Tuning a minibinder against a tail assembly chaperone

Target, a tail assembly chaperone: MAQFKGTPGPWEIKPEEVDRPYIRIRGTQLGGRFKVANVLSPDYDGVHHREADETRANAQLIAAAPELLEALCNLIECYERGVELNEEHCGYEFDKALAAINKATGETK

Starting minibinder, 77 residues: NSLELYLEKVEFYSRLDDAREELEYARDQSGGGARPVEVDIPGRGVVVGPANTLLAVADEAEAEFKAEADAKERALQ

Structure prediction before any mutation:
């Protein structure tokens, strides 16, 4: 597997600010200093207005990217071991994948 | 026009966030931020001082920008 060379996860969504035209996504190391992304919320004439919920959904997916990548790598490694992909053999990997999907979609258990 | 104001907001807050995040890190490393740091604060230029002092300067720059942006937004309506 290729090694990820970007900002280590987890990434987090910082609190929204009323006057900012974006949602901040930051790494969690070094006090959250690492800027990963500002997810823009366009709001000007001549552009289809993106609803705030769409921008929040985009931010949630982006912030889950490290967990999603790790989960996919784990499942591929499980498959490469030659075991059946089921709860008995890969239950931990499935649990991590579900958690990553829940983070990406904004679901709380 | 409204696009220009939107882009001004994106630029100002991106630069303000860069400055604040640098200052907050410096403050946390030094247990209160007594050691002078150098940052570029939008609306103030490059400034030097203790992190807590410069965080207050950043707050003043934000308030000034917000007042100006609010006035421009009203003028567009």
């Amino acid at each position: 597997m290729a090694q990820f060379k970007g900002t280590p996860g987890p990434w987090e969504i910082k609190p929204e600010e009323v006057d900012r035209p974006y949602i901040r996504i930051r790494g969690t190391q070094l006090g959250g200093r690492f800027k990963v992304a500002n997810v823009l919320s366009p709001d000007y004439d001549g552009v289809h207005h993106r609803e705030a919920d769409e921008t929040r959904a985009n931010a949630q997916l982006i912030a889950a990217a490290p967990e999603l990548l790790e989960a996919l790598c784990n499942l591929i490694e499980c498959y490469e071991r030659g075991v059946e992909l089921n709860e008995e053999h890969c239950g931990y990997e499935f649990d991590k994948a579900l958690a990553a999907i829940n983070k990406a979609t904004g679901e709380t258990k | 026009n409204s696009l220009e104001l939107y882009l001004e907001k994106v630029e100002f807050y991106s630069r303000l966030d860069d400055a604040r995040e640098e200052l907050e890190y410096a403050r946390d490393q030094s247990g209160g931020g007594a050691r002078p740091v150098e940052v570029d604060i939008p609306g103030r230029g490059v400034v030097v001082g203790p992190a807590n002092t410069l965080l207050a300067v950043a707050d003043e720059a934000e308030a000034e920008f917000k007042a100006e942006a609010d006035a421009k937004e009203r003028a567009l309506q």

The binder's first helix lies across two kinds of surface. Its early turns cover a largely nonpolar patch formed by target Pro21, Leu40, Pro42 and Tyr44. Further along, its acidic side chains face target Arg20, Arg24, Arg26, Arg33 and Lys35, while Lys66 on its second helix pairs with target Asp19.

Each step mutates the template, meaning the best design so far. All structures and binding effects here are computed, and only experiments could confirm them.

Step 1. Ser2Ala, Asp18Gln, Glu21Phe and Glu22Asp, all in the first helix, together underperform the starting template in silico. Position 2 loses its hydrogen bonds to target Asp45, and the other three lose salt bridges to target Lys35, Arg24, Arg26 and Arg33. Phe21 rests against target Arg33, apparently a poor exchange, though no single mutation can be blamed.

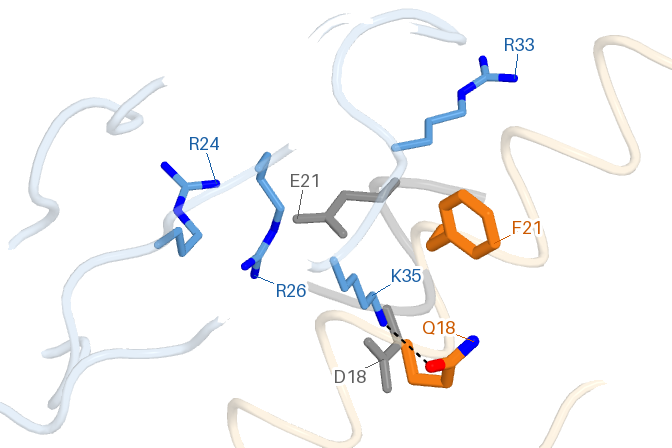
Glu21Phe and Asp18Gln near target Arg24, Arg26, Arg33 and Lys35, with old side chains gray, new ones orange and target residues blue. These views use one predicted model apiece and draw its polar contacts as dashes; the text follows the consensus of the predictions, so the two can differ.

Step 2. Tyr25Met leaves predicted binding about the same, so the template stays. Methionine only grazes target Leu30 and Arg33, where the ring lay, but binder Glu24 and Asp28 gain salt bridges to that arginine, which may compensate.

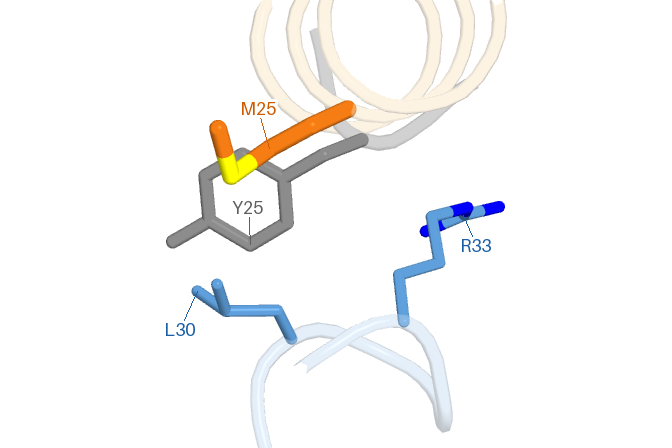
Tyr25Met beside target Leu30 and Arg33.

Step 3. Asp17Tyr is predicted to bind far more weakly and is dropped. The aspartate forms a salt bridge with target Arg20 and a hydrogen bond with target Tyr22. With a bulky, neutral ring in its place, the binder cannot be positioned reliably.

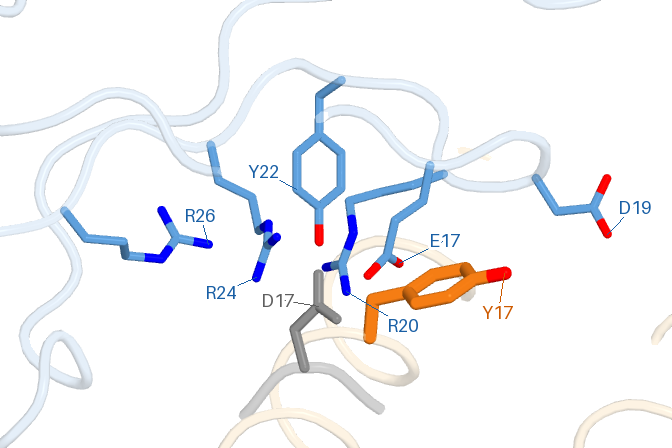
Asp17Tyr among target Arg20, Tyr22, Arg24 and Arg26.

Step 4. Asp17Lys underperforms severely in silico, again without a dependable binding geometry. Lysine would put a positive charge beside target Arg20, probably turning attraction into repulsion. The template keeps Asp17.

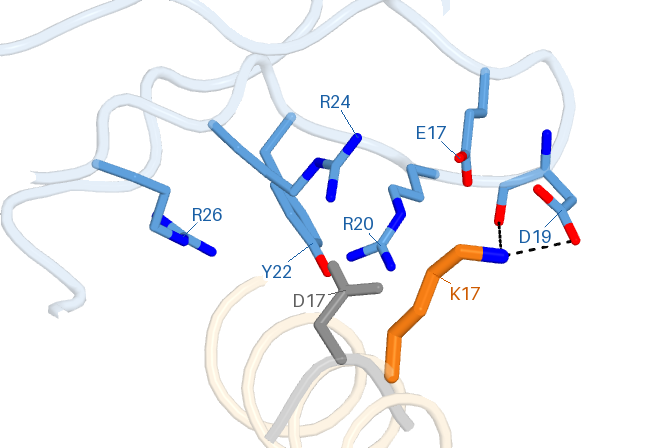
Asp17Lys among target Arg20, Tyr22, Arg24 and Arg26.

Step 5. Tyr25Glu roughly matches the template in silico and is not adopted. It trades ring contacts with target Leu30 and Arg33 for a salt bridge to the latter, and binder Asp28 gains one too. This end of the interface seems to accept either packing or charge pairing.

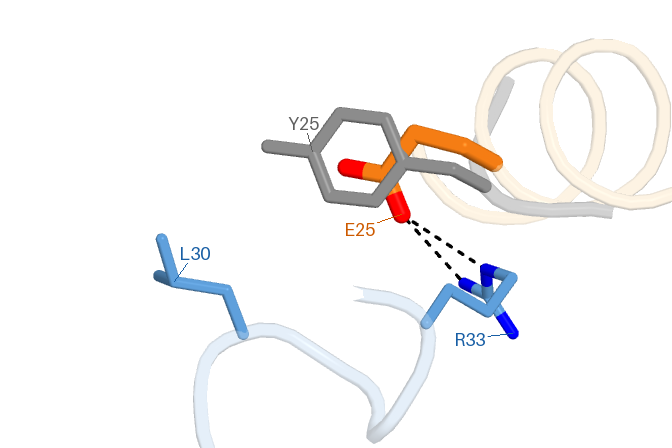
Tyr25Glu beside target Leu30 and Arg33.

Step 6. With Leu7Glu, predicted binding is essentially unchanged, and leucine stays. Although position 7 lies on the binding helix, neither side chain keeps in contact with the target, which likely explains why a new charge matters so little.

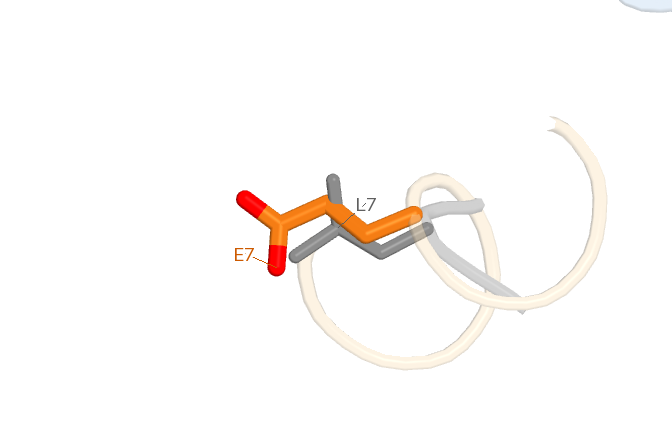
Leu7Glu, with no target residue near enough to draw.

Step 7. Leu55Phe, in the second helix, performs on a par with the template in silico and is set aside. Neither residue engages the target. A salt bridge appears between binder Glu21 and target Lys35, without evident benefit.

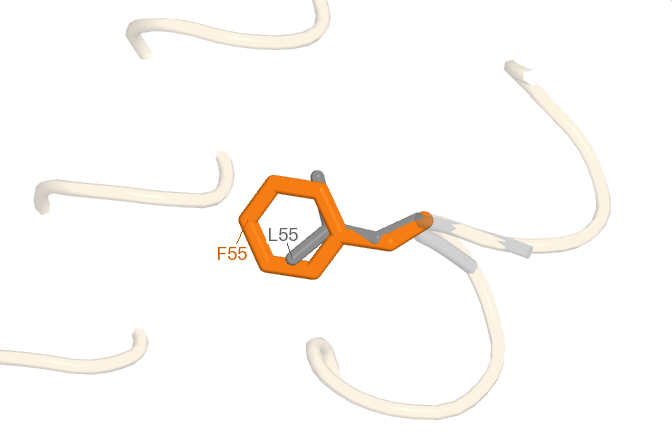
Leu55Phe, with no target residue within drawing range.

Step 8. Glu62Arg outperforms the template in silico and is carried forward. The glutamate, on the second helix, has no lasting target partner, while arginine brushes target Glu17 and Asp19. Charges act at a distance, so reversing one near these acids plausibly helps even without close contact. Elsewhere, binder Glu21 pairs with target Lys35, and the binder's Arg20 is no longer close to the target's like-charged Arg20.

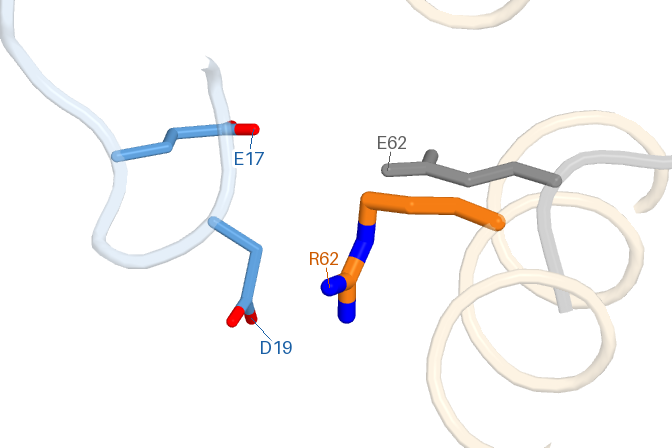
Glu62Arg near target Glu17 and Asp19.

Step 9. Combining Tyr6Phe, Ser14Asn, Ala51Val and Glu73Gln gives a design predicted to bind more tightly, and all four join the template. Phe6 keeps the ring's contacts with target Pro21, Ser41, Pro42 and Tyr44 and adds Leu40. Asn14 retains a backbone hydrogen bond to target Tyr22, and its longer side chain adds hydrogen bonds to target Lys35 and Asn38. Gln73 removes a negative charge near target Asp43, while Val51 has no target partner. Packing, hydrogen bonding and reduced repulsion could each contribute. Meanwhile, target Arg33 switches its salt bridge from binder Glu22 to Glu24.

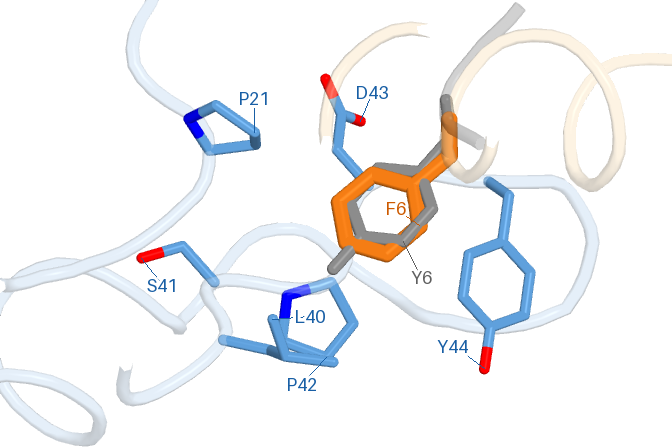
Tyr6Phe among target Pro21, Leu40, Pro42 and Tyr44.

Step 10. Glu21Lys underperforms the new template by a wide margin in silico and is rejected. Glutamate bridges target Arg24 and Arg26, whereas the lysine variant yields no trustworthy model of the complex. Repulsion from these arginines is the likely cause.

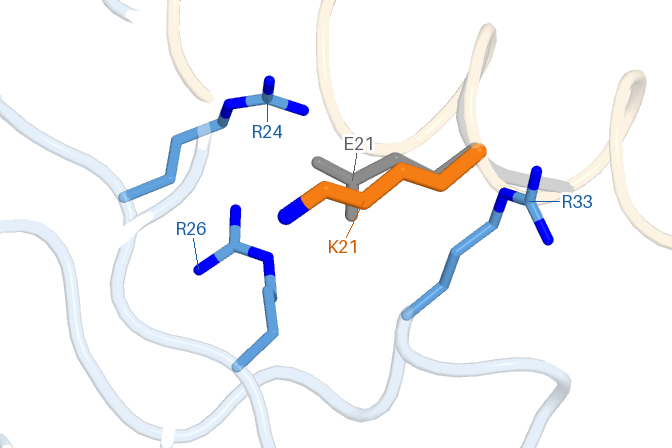
Glu21Lys, overlaid on the template's pose, near target Arg24, Arg26 and Arg33.

Step 11. Ser2Asn, Phe6Asp, Asp28Glu and Arg62Leu together give much weaker predicted binding, and none is kept. Binder positions 2 and 3 let go of target Tyr44, the hydrogen bonds to target Asp45 vanish, and position 28 loses its salt bridge to target Arg33. Leu62 removes a positive charge near target Glu17. Replacing the Phe6 ring with a small acid on a nonpolar patch looks especially costly, but this step does not isolate it.

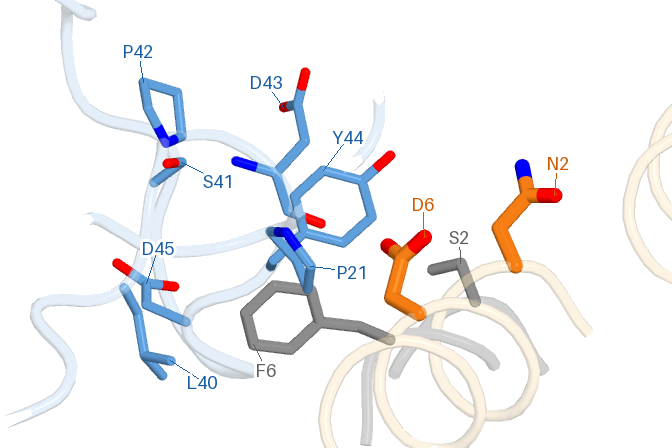
Phe6Asp and Ser2Asn near target Pro21, Leu40, Tyr44 and Asp45.

Step 12. The set Phe6Tyr, Tyr25Glu, Asp28Glu and Arg62Lys underperforms in silico, leaving the template in place. Tyr6 gains a hydrogen bond to the backbone of target Ser41, and Lys62 a salt bridge to target Glu17. However, position 6 loses target Leu40, position 25 loses target Leu30 and Gly31, and positions 24 and 28 release target Arg33. The new polar bonds apparently do not repay these losses.

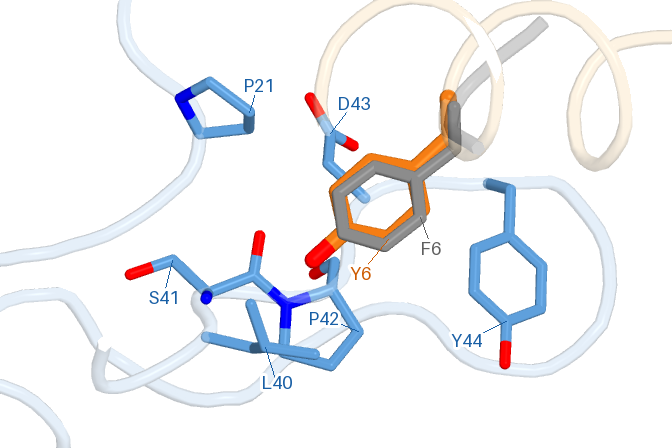
Phe6Tyr among target Pro21, Leu40, Ser41 and Tyr44.

Step 13. A variant with Phe6Tyr, Tyr13Ile, Asp17Glu and Glu21Met is predicted to bind far more weakly and is discarded. Tyr6 covers less of the nonpolar patch, Ile13 loses the contact with target Asp19 and the backbone hydrogen bond to target Tyr22, and neutral Met21 cannot form salt bridges with target Arg24 and Arg26. The binder's Glu17 still pairs with target Arg20 and adds Arg26, so the damage may lie mainly elsewhere.

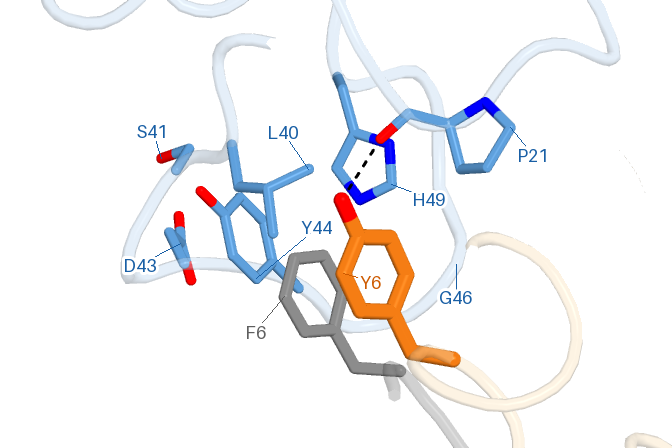
Phe6Tyr near target Pro21, Leu40, Asp43 and Tyr44.

Step 14. Ser2Phe, Asp17Asn, Glu21Met and Glu24Pro jointly underperform heavily in silico and are dropped. No reliable complex emerges, so the new contacts are unknown. The mutations remove acids that pair with target Arg20, Arg24, Arg26 and Arg33, along with the serine that bonds to target Asp45. Proline may also distort the helix.

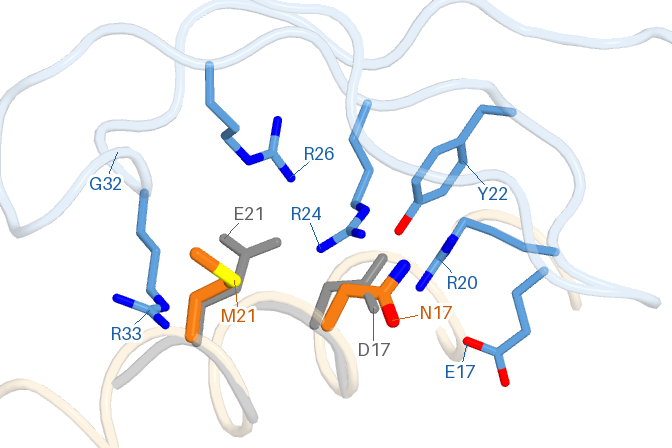
Asp17Asn and Glu21Met, overlaid on the template's pose, near target Arg20, Tyr22, Arg24 and Arg26.

Step 15. Val10Ala sharply weakens predicted binding, so valine stays. Its branched side chain nestles against target Pro21 and Leu40, whereas alanine only skims target Pro21 and Tyr22, probably leaving a gap in the nonpolar interface. Binder Glu21 and Glu24 also lose contact with target Arg33.

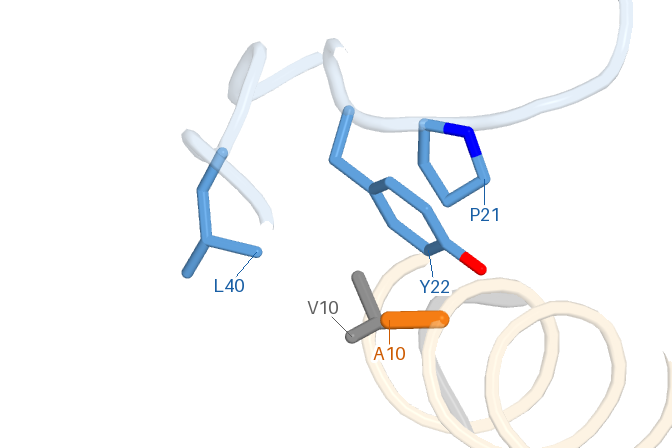
Val10Ala beside target Pro21, Tyr22 and Leu40.

Step 16. Asp18Tyr underperforms in silico and is not retained. A salt bridge to target Lys35 becomes a ring contact, and binder Asn14 loses its hydrogen bond to that lysine. Binder Glu21 and Glu22 gain salt bridges, yet the result suggests that a small acid suits position 18 better.

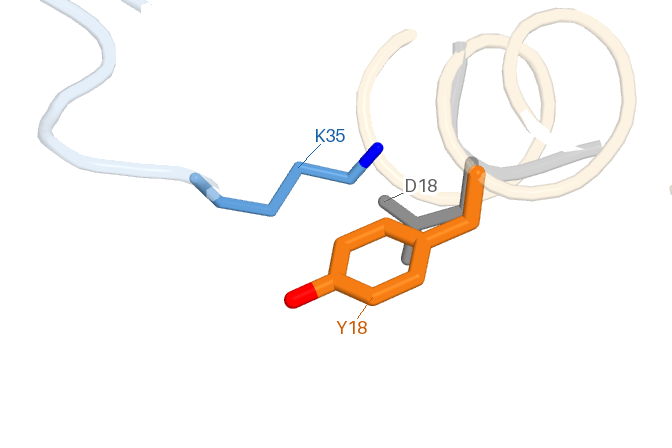
Asp18Tyr beside target Lys35.

Step 17. With Asn14Ser, Arg20Glu, Gly49Val and Gln73Leu, the binder is predicted to bind much more weakly, and the template stands. Ser14 gives up the hydrogen bonds to target Lys35 and Asn38, and binder position 20 loses a salt bridge to target Glu17. Val49 and Leu73 have no persistent target partners, so contacts cannot explain any part they play.

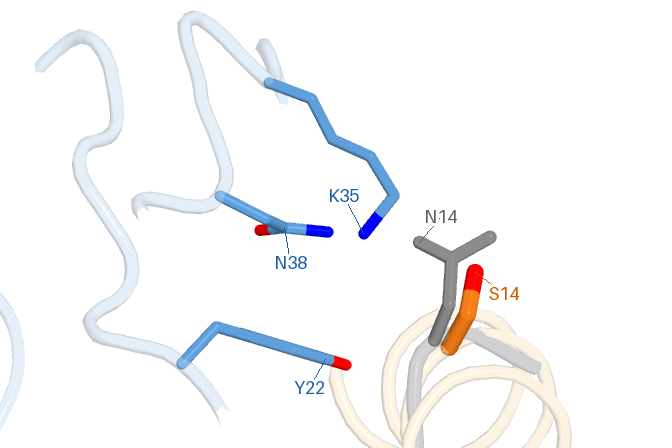
Asn14Ser near target Tyr22, Lys35 and Asn38.

The best design is the template from step 9, carrying Tyr6Phe, Ser14Asn, Ala51Val, Glu62Arg and Glu73Gln. It far outperforms the starting design in silico, with a confidently modelled interface.

Final sequence: NSLELFLEKVEFYNRLDDAREELEYARDQSGGGARPVEVDIPGRGVVVGPVNTLLAVADEARAEFKAEADAKQRALQ

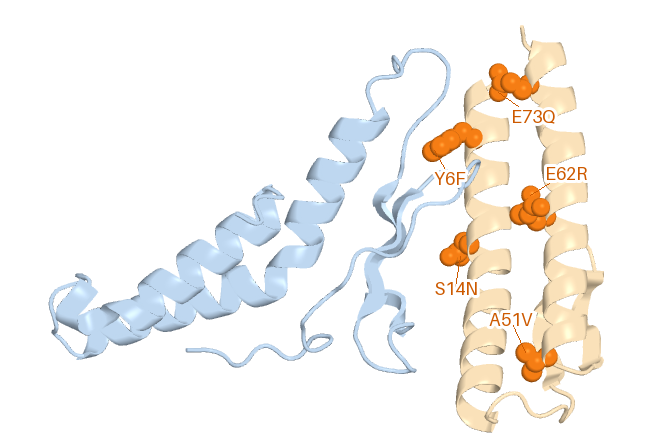
The final complex, with the target pale blue, the binder pale orange and side chains that differ from the start as orange spheres.

Against this target, the predictions favor a helix that is nonpolar along one stretch and acidic along the next. Binder Phe6 and Val10 cover target Pro21 and Leu40, flanked by binder Ser2, Leu3 and Tyr13, though only Val10 is tested alone. Acids at binder positions 17 and 21 meet the target's arginines, and another at 18 meets target Lys35, each supported by single mutations. Arginine is preferred to glutamate at binder position 62, and the evidence for a hydrogen-bonding asparagine at 14 comes only from combined changes.

Binder positions 7, 25 and 55 tolerate the substitutions tried. The predictions argue against shrinking Val10, putting a positive charge at 17 or 21, or exchanging the small acids at 17 and 18 for bulky rings.